Biochemist: The target is a bacterial protein annotated as an antibiotic biosynthesis monooxygenase, and the binder is a nanobody.

Target sequence: MSNALTWIVLMSVRDGELDNARTLMREMVESTQAEPGTLAYEWFLTEDSSTCHLYERYADSDAAMVHIGTFGQKYAERFMGCFEPTNVHVYGEPSAEARTALDEFDATYFGTFGGFFR

Starting nanobody: QVQLVESGGGLVQAGDSLRLSCAASGRTDSIAVMAWFRQAPGKEREFVAAISQFFQLTYYADSVRGRFTISKDNAKNTVNLRMNSLKSEDTAIYYCAAARRFMFSRPITEENVDYWGQGTQVTVSS

Co-folded model of the target and the binder:
Amino acid sequence: MSNALTWIVLMSVRDGELDNARTLMREMVESTQAEPGTLAYEWFLTEDSSTCHLYERYADSDAAMVHIGTFGQKYAERFMGCFEPTNVHVYGEPSAEARTALDEFDATYFGTFGGFFR
Amino acid sequence: QVQLVESGGGLVQAGDSLRLSCAASGRTDSIAVMAWFRQAPGKEREFVAAISQFFQLTYYADSVRGRFTISKDNAKNTVNLRMNSLKSEDTAIYYCAAARRFMFSRPITEENVDYWGQGTQVTVSS
Repeated sequence: MSNALTWIVLMSVRDGELDNARTLMREMVESTQAEPGTLAYEWFLTEDSSTCHLYERYADSDAAMVHIGTFGQKYAERFMGCFEPTNVHVYGEPSAEARTALDEFDATYFGTFGGFFR
Repeated sequence: QVQLVESGGGLVQAGDSLRLSCAASGRTDSIAVMAWFRQAPGKEREFVAAISQFFQLTYYADSVRGRFTISKDNAKNTVNLRMNSLKSEDTAIYYCAAARRFMFSRPITEENVDYWGQGTQVTVSS
């Protein structure tokens, strides 16, 4: 069993905000590249650009809290202006601190059932 | 289990200010958001304001934006609602509310609320 924590953010792009969303995404990717405990950070957009999924993987809950802290401090307000999150699905066993933050995304939690990551 | 206790209600005149407080006790570490709702006579209970626990984002109903301010005192586990420029339309029972989870991009709804206070009366005379 790994300590890795993974989640996917399902969201829509707000009408008229695609350019701002693209700029914000690029800034957040650049910021996130500097986080040593972030193992995956990938943004996916439907062909009509209306729906965006964000896949995130962290080495552990402490690594996740570094990213969450930066999001809250620097990006949360702009993020709400560009995106409307609809679901967050969390995979793994988050710490109590991480769960406190993720509960503000109305997260659904899935504990490890089996499998592996290379 | 969480218990919420409101205080600070009363009778004031239009244009006055008033401050409501909500003290939370019990398993407060499980609370993601605290909020105020209100219910005027003959009306359905409506959202007023909220503040999230971790990100401390604030949310206001359009009818109170710019007049009311929600804040949190973490040392006392209290949430305050400062109500300025009160109108007769603000007359209502004000309820403290708390939820264990919500979607931060929008204010909570009654269906999301896990815990309610008993309410405190605010009456604004014209």

Where is the site?

Structural biologist: It spans the target's helical residues from I68 to M80 and T100 to F105, the strand around P85, and loop residues D106 and A107. The nanobody reaches it through CDR2 and CDR3. Numbering is sequential along each chain, not an antibody scheme. All structures here are computed, so every binding effect is a prediction rather than a measurement.

Biochemist: Take the nanobody mutant with Q53->M, F54->R, F102->W and S105->G.

Structural biologist: It is predicted to be tolerated, with no real change, so the starting design remains the parent sequence. R54 loses packing against target M65 and I68, and G105 cannot hydrogen-bond to target E84. However, positions 53, 54 and 102 keep their backbone hydrogen bonds, which may cushion the changes.

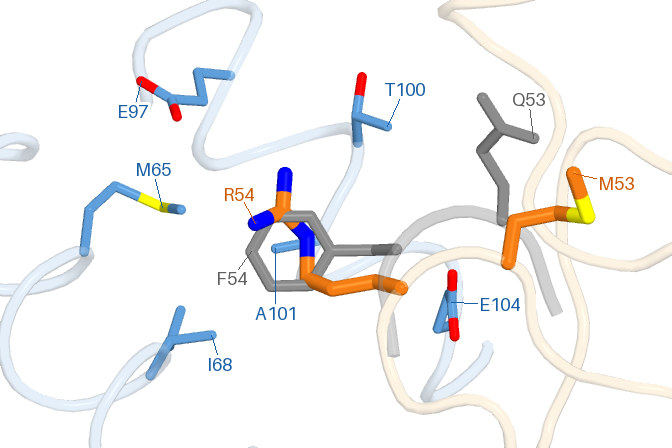
F54->R and Q53->M near target I68, A101 and E104, with old side chains gray, new ones orange and target residues blue. In every panel, a dashed line is a polar contact in that particular model; the text counts only contacts that most of the models share.

Biochemist: What about F54->Y, F55->H, R100->F and F104->D?

Structural biologist: A large predicted loss, with no reliable binding pose. In the parent sequence, binder F55 and F104 both rest against target F71 and F105. Polar replacements probably suit that oily patch poorly, especially aspartate, which is costly to strip of water.

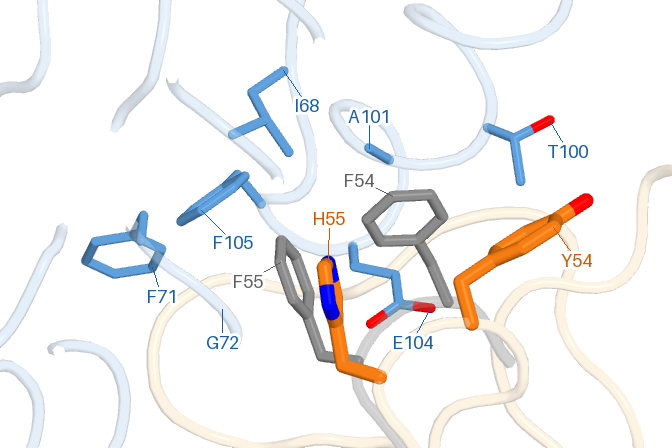
F55->H and F54->Y overlaid on the parent pose, near target I68, F71 and F105.

Biochemist: And S52->W, F54->M, F55->Y and F102->L?

Structural biologist: These are predicted to be very damaging, and the model cannot place the nanobody confidently. Binder S52 normally hydrogen-bonds to target E104. Tryptophan removes that hydroxyl and may crowd the spot.

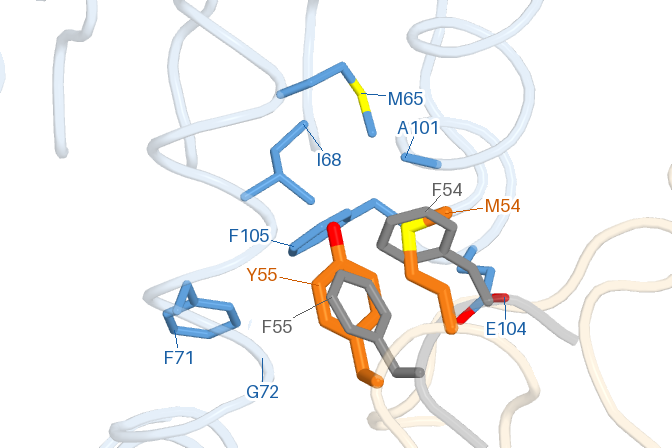
F55->Y and F54->M beside target M65, I68 and F71.

Biochemist: Suppose only F55->Y and F102->L are made.

Structural biologist: The predicted effect is negative, though less severe. Y55 keeps the phenylalanine's contacts and adds target A76, whereas L102 loses its backbone hydrogen bonds to target D103, F105 and D106. That points toward the leucine, without clearing the tyrosine.

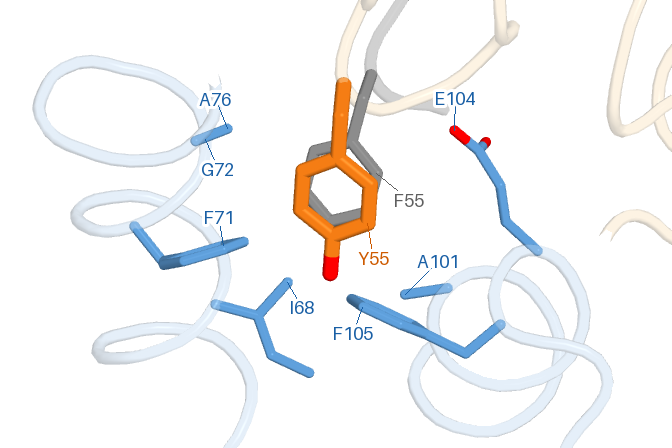
F55->Y among target I68, F71, A76 and F105.

Biochemist: How about Q53->M and S105->G alone?

Structural biologist: A predicted gain, and this becomes the parent sequence. M53 keeps the backbone bond to target E104. G105 gives up the bond to target E84, but neighboring binder R106 gains one to the backbone of target P85. Glycine's flexibility may let CDR3 settle differently.

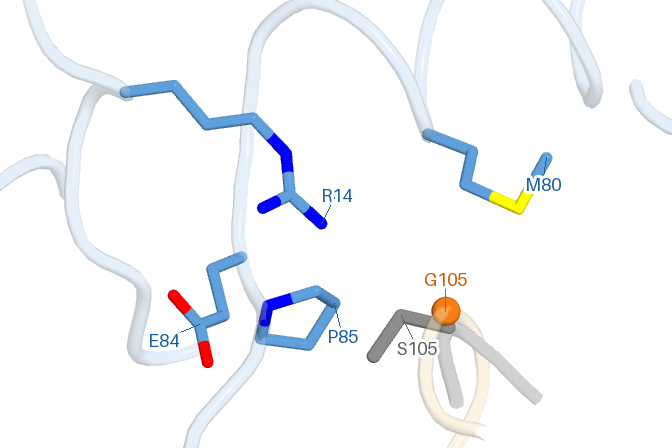
S105->G near target M80, E84 and P85.

Biochemist: What follows from A32->V, F54->D, F55->P and L57->D?

Structural biologist: They are predicted to be very harmful, leaving no dependable pose. Binder F54 and L57 cover nonpolar target residues, including I68 and A76, so aspartates bring charge to greasy surfaces near an acidic helix. Proline at 55 also lacks a backbone NH to offer target E104.

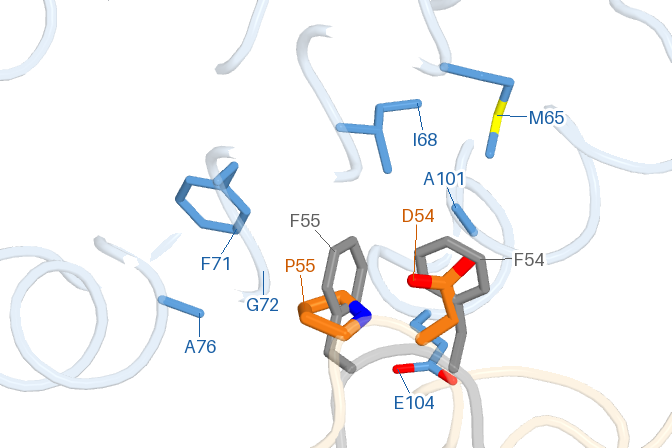
F55->P and F54->D superimposed on the parent pose, near target I68, F71 and E104.

Biochemist: Consider I31->L, F102->Y, F104->L and E111->D.

Structural biologist: This mutant is predicted to be advantageous and takes over as the parent sequence. Y102 adds a backbone bond to target F105 alongside those to D103 and D106. The smaller L104 lets go of target F71, A76 and F79 but still packs against M80 and F105, so a ring seems unnecessary there. Binder positions 31 and 111 make no lasting contact, and no single replacement can take the credit.

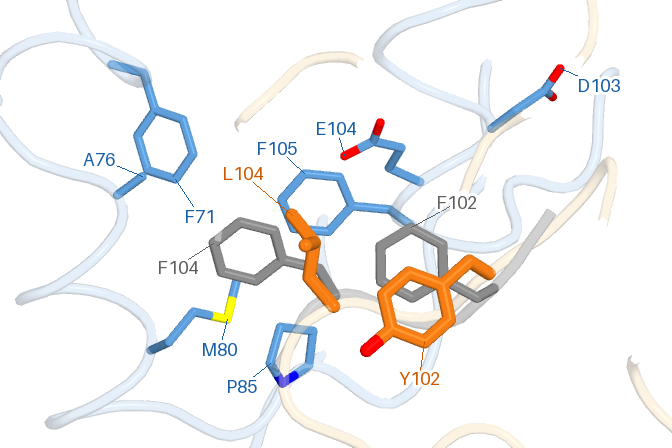
F104->L and F102->Y beside target M80, D103 and F105.

Biochemist: What happens with F55->N, Y102->R and M103->L?

Structural biologist: The predicted effect is strongly negative, and no convincing complex forms. Small, polar asparagine probably cannot replace the ring lying against target I68, F71 and F105. Binder M103's packing on target P85 and T86 is also at stake.

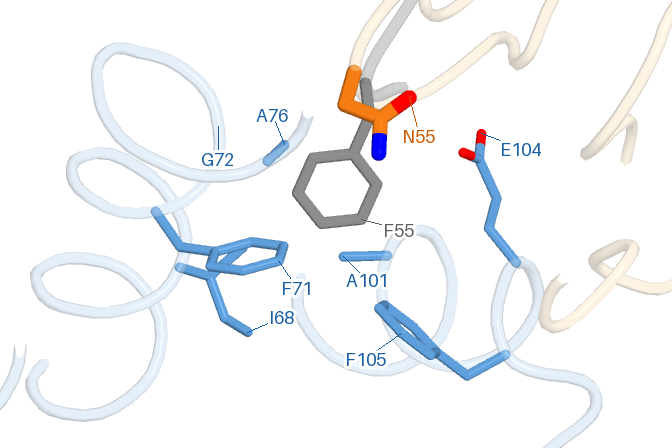
F55->N placed on the parent pose, among target I68, F71 and F105.

Biochemist: And D29->G, Y102->N and G105->R?

Structural biologist: A predicted loss. N102 drops the backbone bonds to target D103, F105 and D106, while binder M103 slips off target P85, T86 and F105. R105 finds no steady partner, and position 29 still only grazes target T100. Side chains may thus matter by positioning the CDR3 backbone.

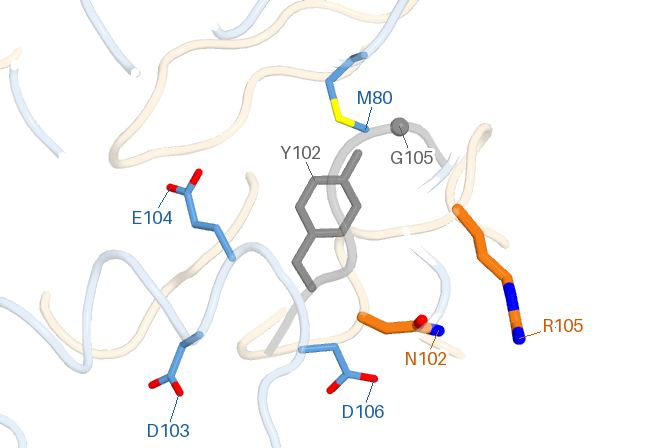
Y102->N and G105->R near target M80, D103 and D106.

Biochemist: Take F54->L, F55->Q, Y102->P and R106->I.

Structural biologist: The set is predicted to be severely damaging, with no trustworthy pose. Glutamine puts a polar group against the target's F71 patch, and proline removes a backbone hydrogen-bond donor at 102. Isoleucine also lacks the polar tip with which binder R106 could reach the backbone of target P85.

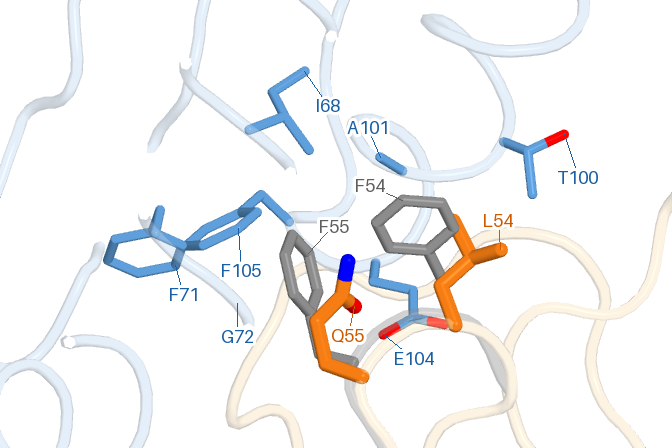
F55->Q and F54->L overlaid on the parent pose, near target I68, F71 and A101.

Biochemist: What do S52->H and L104->F do?

Structural biologist: They bring a large predicted loss. H52 loses the hydrogen bond to target E104, and binder Y102 loses its bonds to target F105 and D106. F104 keeps the leucine's contacts and is present in the starting design, so the bulky histidine is the likelier cause.

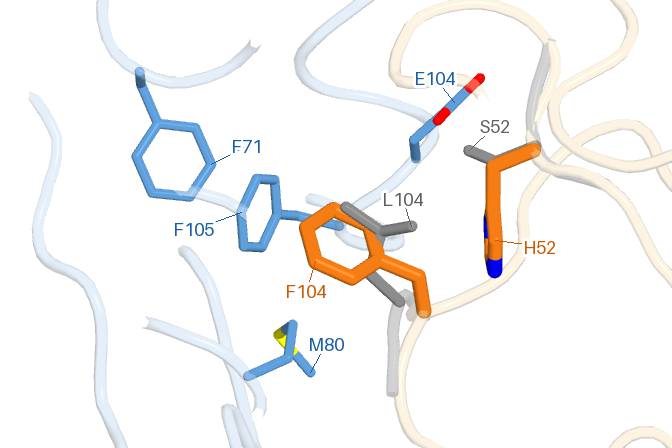
L104->F and S52->H beside target M80, E104 and F105.

Biochemist: How do S52->T, L57->F, Y102->S and G105->D fare?

Structural biologist: They are predicted to be very harmful, although T52 preserves the bond to target E104 and F57 packs against target A76, M80 and F105. S102 loses the backbone bond to target F105, D105 finds no partner, and binder M103 again leaves target P85 and T86. Both mutants that change 102 and 105 together in this parent share that slip, suggesting a displaced CDR3.

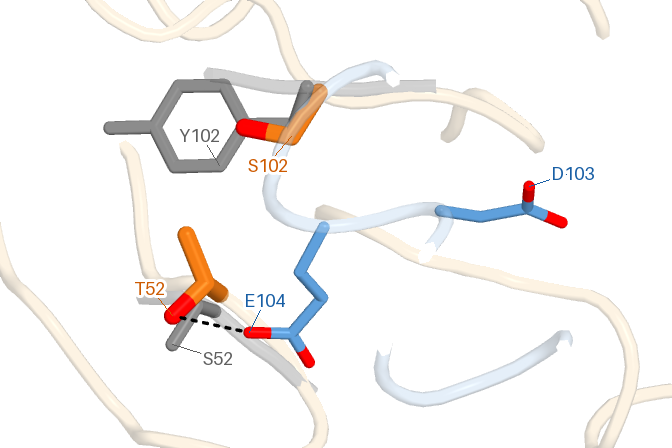
Y102->S and S52->T near target D103 and E104.

Biochemist: What about F54->I, T109->P and N112->K?

Structural biologist: The predicted effect is positive, giving a new parent sequence. I54 trades target M65 and I68 for T100 and E104, keeping A101 and the backbone bond to E104. Its compact, branched shape may suit that helix. Binder P109 and K112 make no stable contact, but could help by stiffening the loop or adding positive charge toward an acidic target.

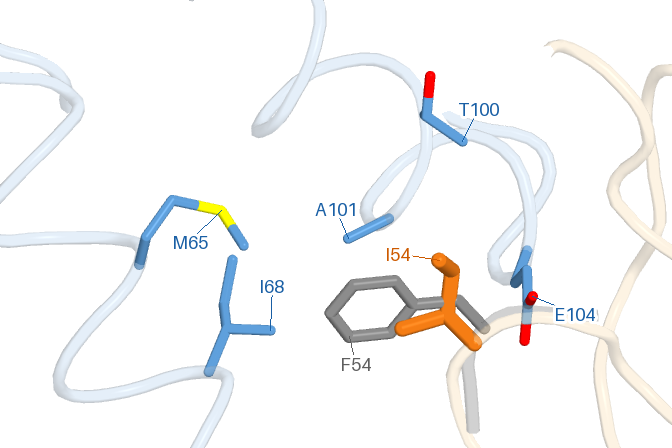
F54->I among target I68, T100, A101 and E104.

Biochemist: And S52->E, F55->L, R100->H and R106->K?

Structural biologist: A heavy predicted loss. E52 sets a negative charge beside target E104, replacing a hydrogen bond with likely repulsion. L55 still reaches target F71 and F105 but loses I68, G72 and A101, so greasiness alone seems insufficient. K106 loses both the salt bridge to target E84 and the bond to P85. Position 100 remains marginal.

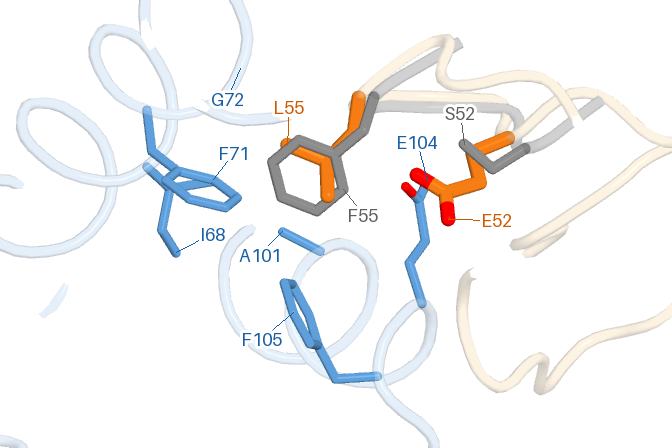
F55->L and S52->E near target I68, F71 and E104.

Biochemist: Consider A32->H, F55->R, R101->E and L104->I.

Structural biologist: These are predicted to be highly damaging, and the pose becomes uncertain. Binder R101 forms salt bridges with target D103 and D106, which glutamate would probably repel. Arginine at 55 brings charge into the nonpolar patch, and histidine at 32 may crowd target E104.

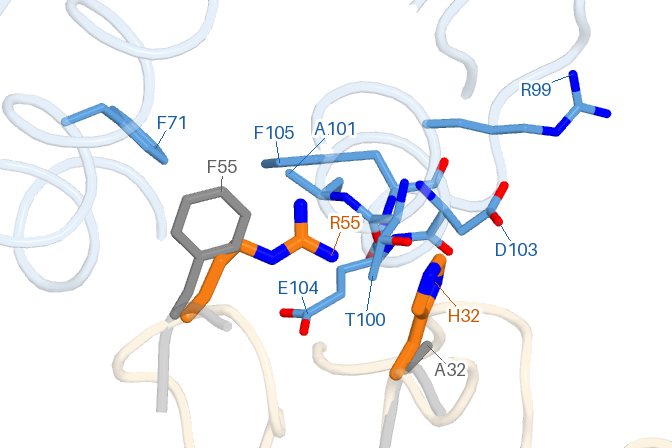
F55->R and A32->H superimposed on the parent pose, near target F71, D103 and E104.

Biochemist: What comes of S30->T, R101->K, I108->L and E110->A?

Structural biologist: They are predicted to be helpful, and all four enter the parent sequence. K101 keeps the salt bridge to target D106 and the bond to A107's backbone, but loses the D103 salt bridge and the bond to D106's backbone. The other three make no steady contact, so contacts don't explain the gain. Removing binder E110's negative charge might contribute.

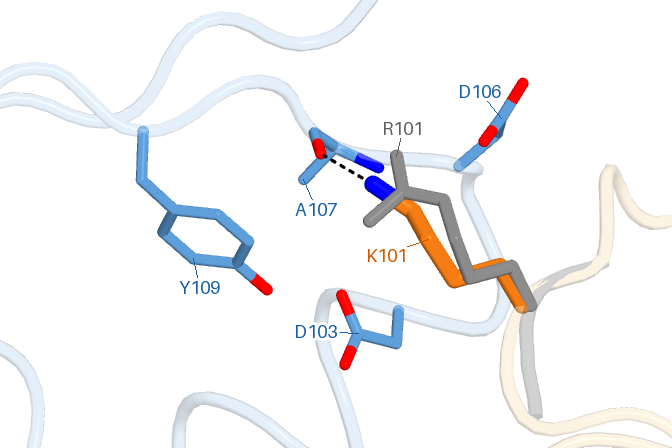
R101->K beside target D103, D106 and A107.

Biochemist: How about I54->H, L57->H, K101->H and L104->F?

Structural biologist: The predicted effect is sharply negative. H54 loses packing on target T100 and E104, and H57 only skims target A76 and E77. H101, probably mostly uncharged, loses the salt bridge to target D106. F104 reaches target F71 and A76, apparently without compensating.

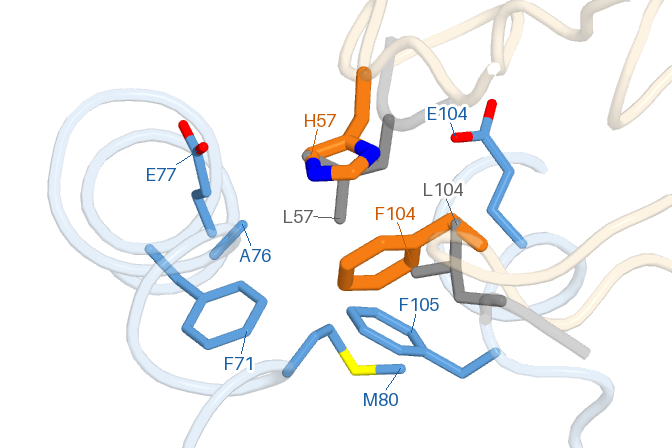
L104->F and L57->H near target F71, A76, E77 and M80.

Biochemist: And D29->E, L31->M, I54->D and L57->D?

Structural biologist: A large predicted loss, without a credible pose. Binder positions 29 and 31 only brush target T100, so suspicion falls on the aspartates. They replace hydrophobic packing with negative charge beside target E104 and E77.

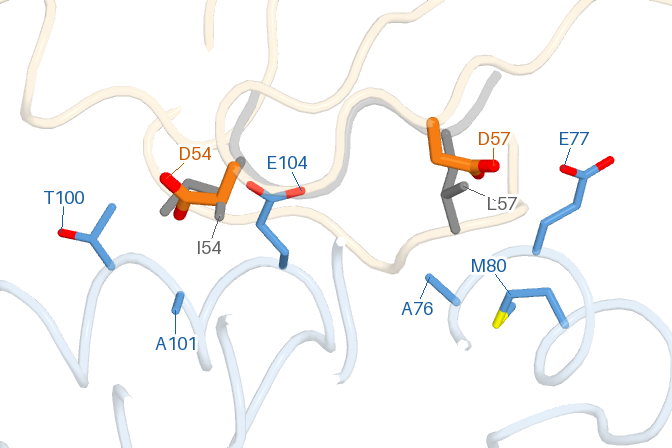
I54->D and L57->D overlaid on the parent pose, near target E77, A101 and E104.

Biochemist: Which design comes out best?

Structural biologist: The parent sequence carrying S30->T, I31->L, Q53->M, F54->I, R101->K, F102->Y, F104->L, S105->G, I108->L, T109->P, E110->A, E111->D and N112->K. It shows a large predicted gain over the start, with a confidently modeled interface.

Final nanobody: QVQLVESGGGLVQAGDSLRLSCAASGRTDTLAVMAWFRQAPGKEREFVAAISMIFQLTYYADSVRGRFTISKDNAKNTVNLRMNSLKSEDTAIYYCAAARKYMLGRPLPADKVDYWGQGTQVTVSS

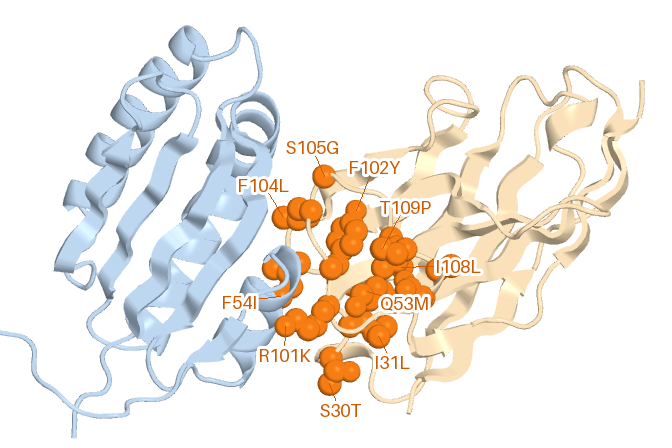
The final complex, with the target pale blue, the binder pale orange and side chains differing from the start as orange spheres.

Biochemist: So what does this target want from a binder?

Structural biologist: Replacements always come in groups, so individual preferences are inferences. The predictions favor surrounding target E104 with hydrogen bonds from a small serine at binder 52 and the backbone at 53 to 55 and 104. They favor phenylalanine at 55 against target I68, F71 and F105, with hydrophobic side chains at 54, 57, 103 and 104.

In CDR3, they favor a positive charge at 101 facing target D106, an aromatic residue at 102 supporting the backbone bonds, glycine at 105 and arginine at 106. They disfavor bulk at 52, losing the ring at 55, proline at 55 or 102, and acidic side chains at 52, 54, 57, 101 or 104, where the target offers either greasy surface or negative charge of its own.